Minibinder variants against a DUF4760 protein

Our target is a DUF4760 domain-containing protein from Enterobacteriaceae: MDILTWPLPQAVTDIASLTGIVGFAFTVKVFFTTRALKAALKSKVRIPQIHSELQKRASTINDAIGEWDTRKDFIRKEFTDCAVFAESLLDKLSSRDRSKIDFFMDAVKPKRFFRRKEIVININDQEQAWKLYEKLSILNARVHEIVKDMQLD

We start from this 90-residue minibinder: SLSPAQVAFNYFQFAFAIVATKIFKRLKRKIKKDHKEYIEVSDAMDDVSPKSKKGKKLQKKKDALTAKLNKYIDQLDALENASAAVLAAA

A model of the two together, with the target as the first chain:
């Protein structure tokens, strides 16, 4: 059968070459669009979770401030946790939505450290704690609006 | 010229691309629908007490939608990994 071996017809190899090019292009498209949709959905699931944590800690802080003299270290720690959650939120938000919460980061991350910004909760009395709590309450309201405006597209 | 193995892979990759595109489009539709419903449930929860019968029912629905959205993330991860594996074999 060597002299009568039927090679693959040129039409089969030509079609296989075309389908290879087309198949590769669509597989690349699927890969990148899938990756993009996954990242967008992770943000849409994670951002509401961060919002819920911020609300929970705001409630805890509100209950504790009346006992400032005995609970000031606890209150500072709760504000630090809120700052960490807000920082995580900045990483997930668009640049326009980031600007809506920058005011809170300015209050909790002083910009004078030489190599790294650290979260510093500089509240020394109950009145300063209430002022920072007011900023946290505004943050929660703005994040609430961001969560409601989020859409997949 | 293409070897028989290369011909077989090219047809497989084309079939994969068709199936993967259909799965992606189906997932995108489900995600859009369920995320819209999640937002609507969250809005409805703002109008009721969380301890009320209606508030508890809405919370259960919100939790179920969150679980669905997390499952879609897992399915997208699987599709991304399958697509990456096919591209690496090409």
């Amino acid at each position: 059968m060597d002299i009568l071996t039927w090679p693959l017809p040129q039409a089969v190899t030509d079609i296989a070459s075309l389908t290879g090019i087309v198949g590769f292009a669509f597989t690349v498209k699927v890969f990148f669009t899938t990756r993009a949709l996954k990242a967008a959905l992770k943000s849409k699931v994670r951002i509401p979770q961060i919002h819920s944590e911020l609300q929970k800690r705001a409630s805890t802080i509100n209950d504790a401030i009346g006992e400032w003299d005995t609970r000031k270290d606890f209150i500072r720690k709760e504000f630090t946790d809120c700052a960490v959650f807000a920082e995580s939120l900045l990483d997930k938000l668009s640049s326009r939505d980031r600007s809506k919460i920058d005011f809170f980061m300015d209050a909790v991350k002083p910009k004078r450290f030489f190599r790294r910004k650290e979260i510093v909760i500089n509240i020394n009395d109950q009145e300063q704690a209430w002022k920072l709590y007011e900023k946290l309450s505004i943050l929660n309201a703005r994040v609430h609006e961001i969560v409601k405006d989020m859409q997949l597209d | 010229s293409l070897s028989p193995a290369q011909v077989a892979f090219n047809y497989f990759q084309f079939a994969f691309a068709i199936v993967a595109t259909k799965i992606f489009k189906r997932l995108k539709r489900k995600i859009k629908k369920d995320h819209k419903e999640y937002i609507e449930v969250s809005d409805a929860m703002d109008d009721v007490s969380p301890k009320s019968k209606k508030g508890k029912k809405l919370q259960k629905k919100k939790d179920a939608l969150t679980a669905k959205l997390n499952k879609y993330i897992d399915q997208l991860d699987a599709l991304e990994n399958a697509s990456a594996a096919v591209l690496a074999a090409a």

Every structure and every change in binding here is a computed prediction, not a measurement.

1. We begin with D46Y, and predicted affinity rises over the starting design. On the binder's first helix, D46 makes a hydrogen bond to target H144, whereas Y46 lies against target H51, Q55 and H144. An aromatic ring probably covers this polar patch better than a short carboxylate can. Elsewhere, binder K32 gains a salt bridge to target D153, and binder H35 and Y38 gain hydrogen bonds to the backbone of target K44 and V45, respectively. This candidate becomes the reference, the design we build on and compare against.

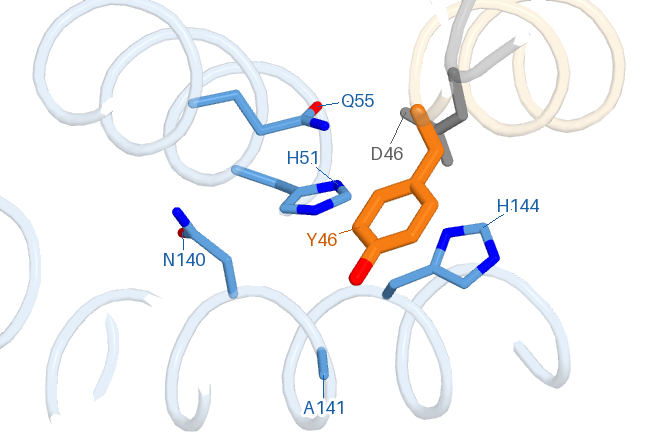
D46Y near target H51, Q55 and H144, with the old side chain in gray, the new one in orange and target residues in blue. Each close-up shows one of several predicted models, with close polar atoms joined by dashes; some don't hold up in repeat predictions, and the text doesn't count them.

2. With L76M, predicted affinity is essentially unchanged. This position is on the second helix, and either side chain rests against target T34, L37 and K38. One medium-sized hydrophobic residue seems to serve as well as the other, and the reference keeps L76.

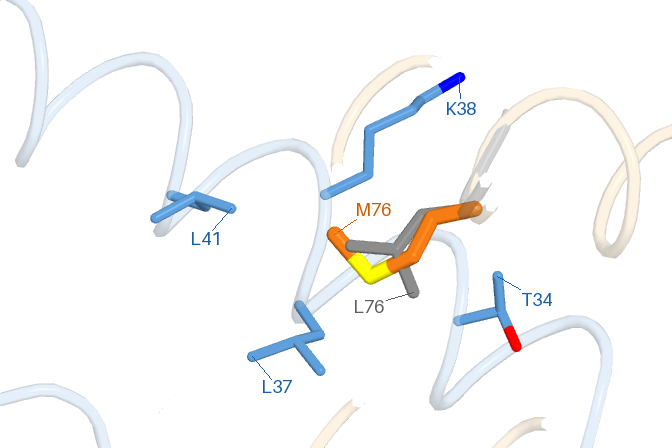
L76M beside target T34, L37, K38 and L41.

3. The candidate Y11I/F16T/M45T/Q59N is level with the reference by the score. Binder Y11 hydrogen-bonds to the backbone of target V12 and leans on I15 and A16, while I11 only grazes target T19. F16T gives up contact with target T27, and positions 45 and 59 have no lasting contact before or after. Binder F14 and I18 pick up target G23 and F26, respectively, which may offset the losses. None of these mutations is kept.

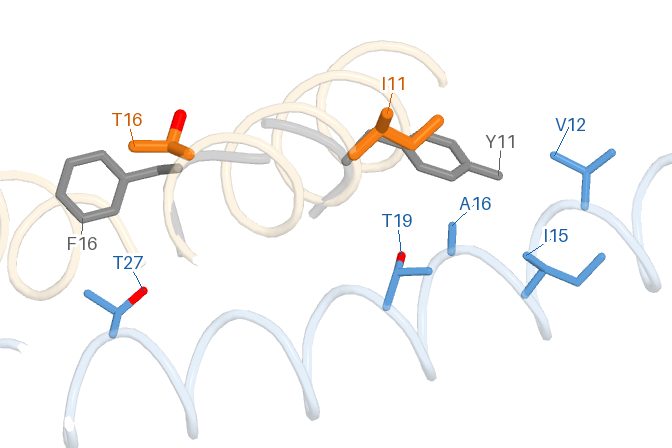
Y11I and F16T, with target V12, I15, A16, T19 and T27.

4. Y72L leaves predicted affinity about where it was. On the second helix, Y72 only brushes target L41, and L72 has no stable contact. The ring apparently contributes little to the interface, and the reference stands.

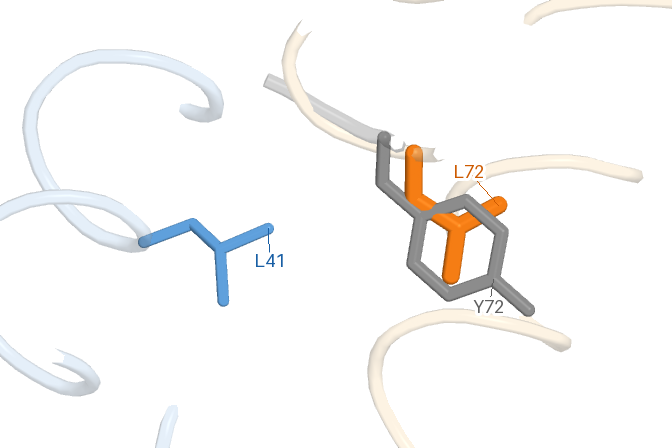
Y72L next to target L41.

5. Y38V is predicted to bind about as tightly as the reference. On the first helix, Y38 sits against target V45 and P48 and hydrogen-bonds to the V45 backbone; valine retains only P48. Binder K32 loses its salt bridge and Y46 loses target H51, but binder I39 reaches target K148 and binder K62 bonds to target S52. These shifts may balance out. We keep Y38.

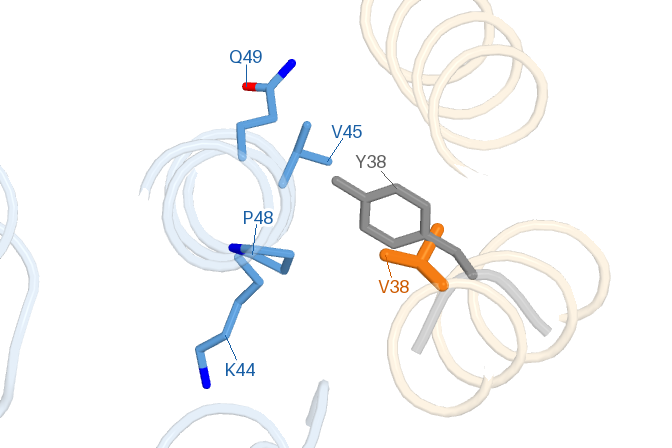
Y38V with target K44, V45, P48 and Q49.

6. For Y11Q, we see no real change in predicted affinity. Glutamine loses the tyrosine's backbone hydrogen bond to target V12 and its contacts with I15 and A16, with nothing in return. Together with candidate 3, this suggests that Y11 matters less than its contacts would imply. The reference stays the same.

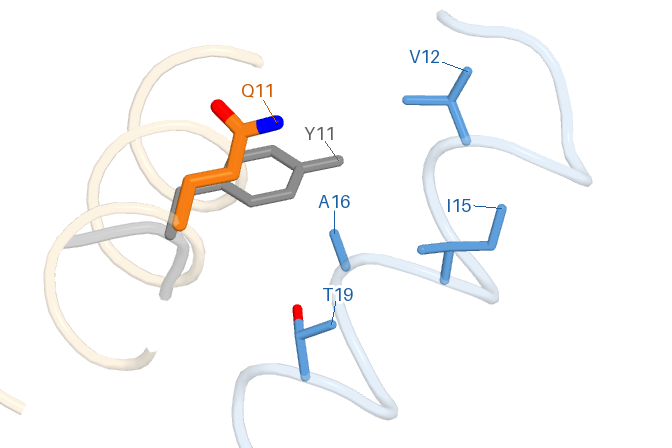
Y11Q alongside target V12, I15, A16 and T19.

7. With T21I/Y38R/Y46G/D77E, predicted affinity falls. Binder I21 settles against target F26 and V30, but R38 and G46 make no lasting contact, and E77 merely skims target K38, with which D77 forms a salt bridge. Binder H35 also loses its backbone hydrogen bond, and both H35 and I39 leave target M150. Removing the Y46 ring is a plausible cause, though we cannot separate the four mutations, and all are dropped.

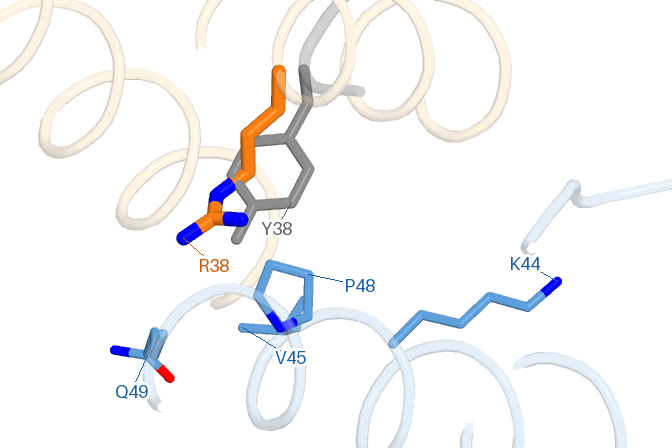
Y38R near target K44, V45, P48 and Q49.

8. I31V/H35N/K62R/T66D is inferior to the reference by the score. Binder H35 bonds to the backbone of target K44 and nestles among K44, M150 and L152, whereas N35 has only a faint contact with L152. V31 still meets target L41. On the second helix, R62 trades a backbone bond with target P48 for a bond to S52, and D66 bonds to target Q49. These gains may be outweighed by the loss of the H35 contacts, the K32 salt bridge and the hold of Y38 on target V45. We return to the reference.

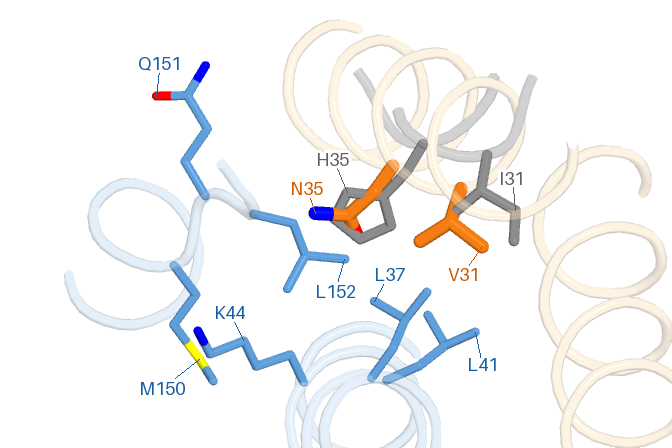
H35N and I31V among target L37, L41, K44, M150 and L152.

9. For I31V/K32N/Y38R/K51R, predicted affinity is lower. Neutral N32 cannot form the salt bridge with target D153. V31 keeps target L41, R38 keeps target P48 and the V45 backbone bond, and loop position 51 stays unengaged. Binder H35 loses its hydrogen bond and target M150, and Y46 loses target H51. Candidate 5 sheds the same salt bridge without penalty, so the cost may come from several losses together. Nothing is carried forward.

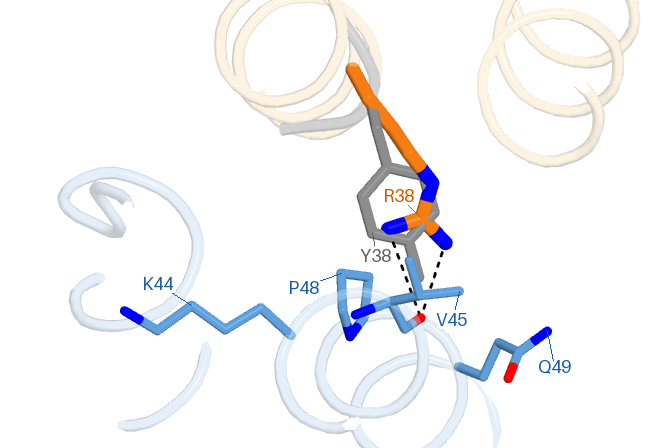
Y38R and the target residues K44, V45, P48 and Q49.

10. F14L makes little difference to predicted affinity. On the first helix, F14 contacts target T19 and V22, and L14 contacts T19 and G23. Binder A17 gains target F26, while the Y11 hydrogen bond and K32 salt bridge disappear. A smaller hydrophobic side chain seems sufficient here, though the reference retains F14.

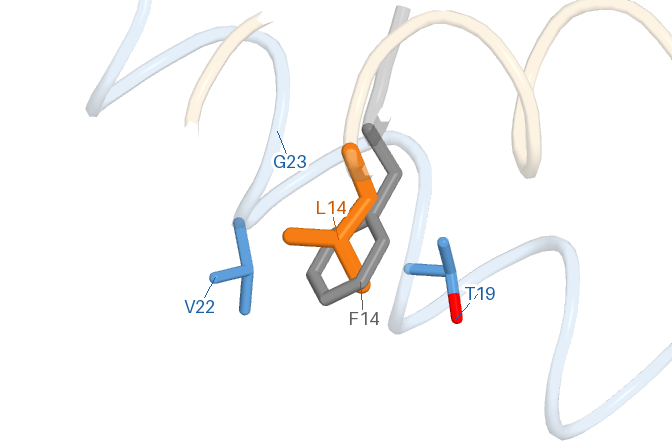
F14L beside target T19, V22 and G23.

11. The candidate F14R/A20T/Y38R/D77T is predicted to bind more weakly. R14 keeps only target T19, R38 keeps only target P48, T20 hardly reaches target V30, and T77 forfeits the salt bridge to target K38. The Y11 hydrogen bond and K32 salt bridge go too. Placing charges beside nonpolar surface while removing a charge pair could explain the result, but no single mutation is isolated. The reference holds.

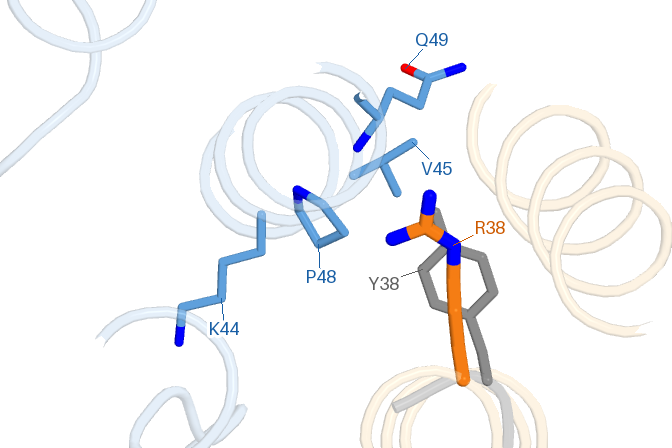
Y38R shown with target K44, V45, P48 and Q49.

12. When we make H35Y/I39M/D43E/Y46A, predicted affinity decreases. All four lie on the first helix. Y35 still contacts target K44 but loses the backbone bond, M150 and L152, and M39 gives up target V147 and M150. E43 lacks the hydrogen bond that D43 makes to target H144, and A46 loses the whole patch that tyrosine covers. This stretch seems to loosen as a whole, and we set the candidate aside.

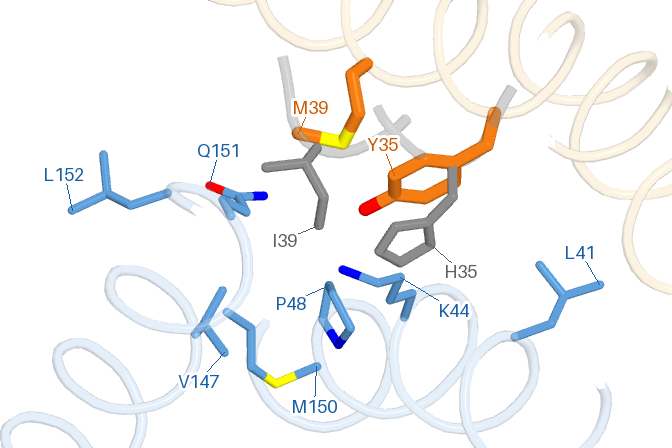
H35Y and I39M with target K44, V147, M150, Q151 and L152.

13. F16T/T21V/K28N/Y46A has a lower predicted affinity than the reference. V21 makes firmer contact with target V30 and N28 keeps target L37, but T16 and A46 disengage. Binder Q13 also leaves target G23 and F24, and the K32 salt bridge breaks. Every candidate so far that removes Y46 fares worse, which agrees with candidate 1, although each carries other mutations. We keep the reference.

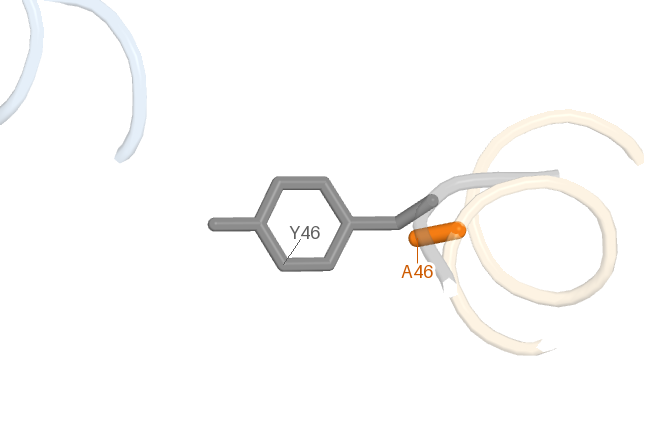
Y46A, with the old binder laid onto the new pose and no target residue close enough to draw.

14. With K51G, predicted affinity holds steady. This position lies in the loop between the binder's helices, and neither residue makes lasting contact with the target, which probably explains the indifference. K51 stays.

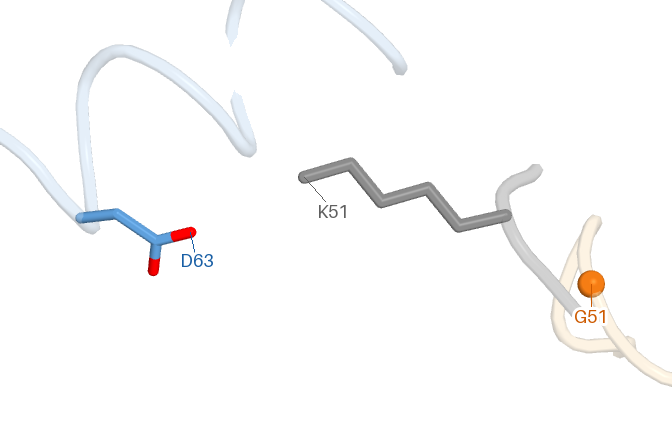
K51G near target D63.

15. Q13H/H35Q/A84W/L87M comes out inferior by the score. H13 keeps target G23 and F24 and adds a hydrogen bond to target T27. W84 still meets target F31, and M87 preserves the leucine's contacts with target F24, T27, V28 and F31. Q35, however, makes only glancing contacts, and as in candidate 8, binder K32 and Y38 lose target D153 and V45. That makes H35Q the likeliest cause, without isolating it. The reference is unchanged.

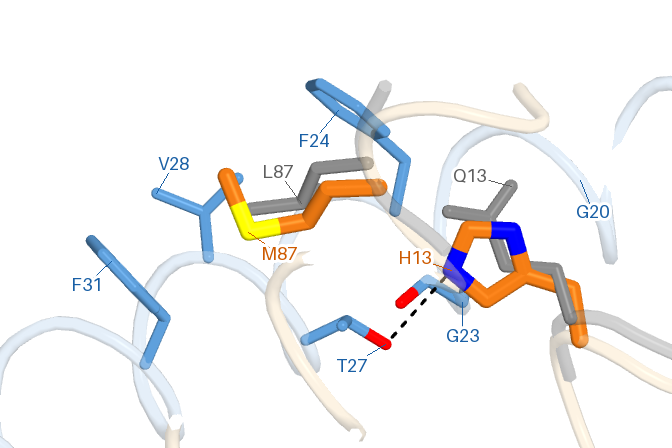
L87M and Q13H with target G23, F24, T27, V28 and F31.

16. With Q13E/A17I/K62F/L79F, predicted affinity increases. Where A17 only brushes the target, I17 fits against target F26 and V30. F62 exchanges the lysine's backbone hydrogen bond to target P48 for broader contact with P48, Q49 and S52. E13 keeps target G23 and F24 and adds a bond to the F24 backbone, while F79 keeps target T34 but loses V30. Binder P50 and T66 gain target K56 and Q49, as binder F14, F16 and A20 lose target V22, T27 and V30, respectively. Fuller nonpolar packing at 17 and 62 is a reasonable explanation, but the credit belongs to the set, which becomes the reference.

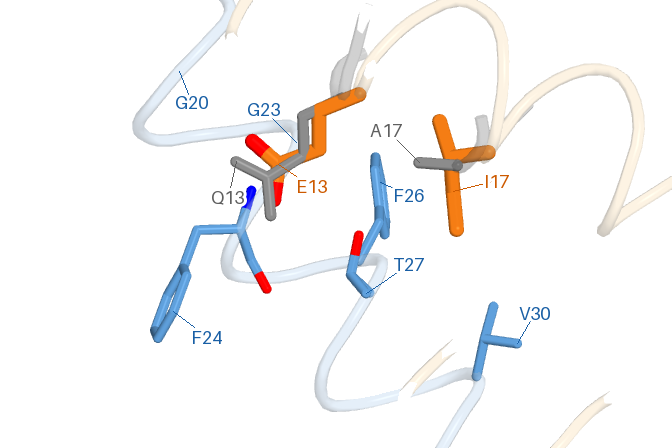
Q13E and A17I with target G23, F24, F26, T27 and V30.

The best design overall is candidate 16, which carries Q13E/A17I/D46Y/K62F/L79F and is predicted to bind far more tightly than the start: SLSPAQVAFNYFEFAFIIVATKIFKRLKRKIKKDHKEYIEVSDAMYDVSPKSKKGKKLQKKFDALTAKLNKYIDQLDAFENASAAVLAAA

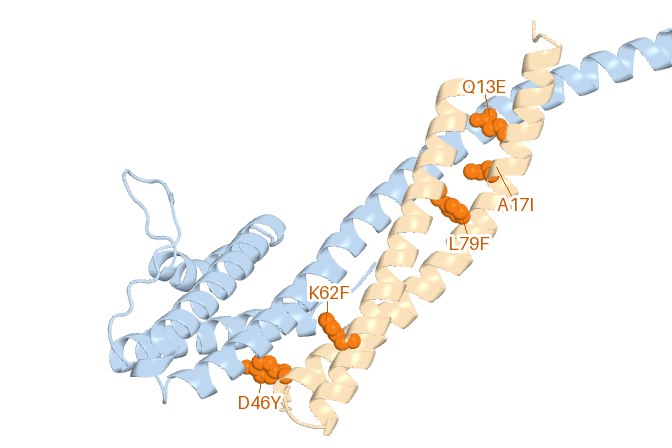
The whole final complex, with the target in pale blue, the binder in pale orange and the side chains that differ from the start as orange spheres.

So what does this target want from a binder? The predictions most clearly favor tyrosine at binder position 46, across target H51, Q55 and H144, the only gain traced to a single mutation. As a group, they also favor a branched hydrophobic residue at 17 against target F26 and V30, aromatic rings at 62 and 79, and glutamate at 13. Histidine looks worth keeping at 35, where it combines packing with a hydrogen bond to the target's backbone.

The modelled interface also rests on hydrophobic binder residues F24, I31, I73, L76 and L87, and on acidic D77 and E80 facing the target's basic R35 and K38, though most of these are never varied alone. Single substitutions are tolerated at 11, 14, 51, 72 and 76, as is valine at 38. The predictions argue against glycine or alanine at 46, replacing H35, arginine at 38 and losing the D77 salt bridge, with the caution that each of those appears only alongside other mutations.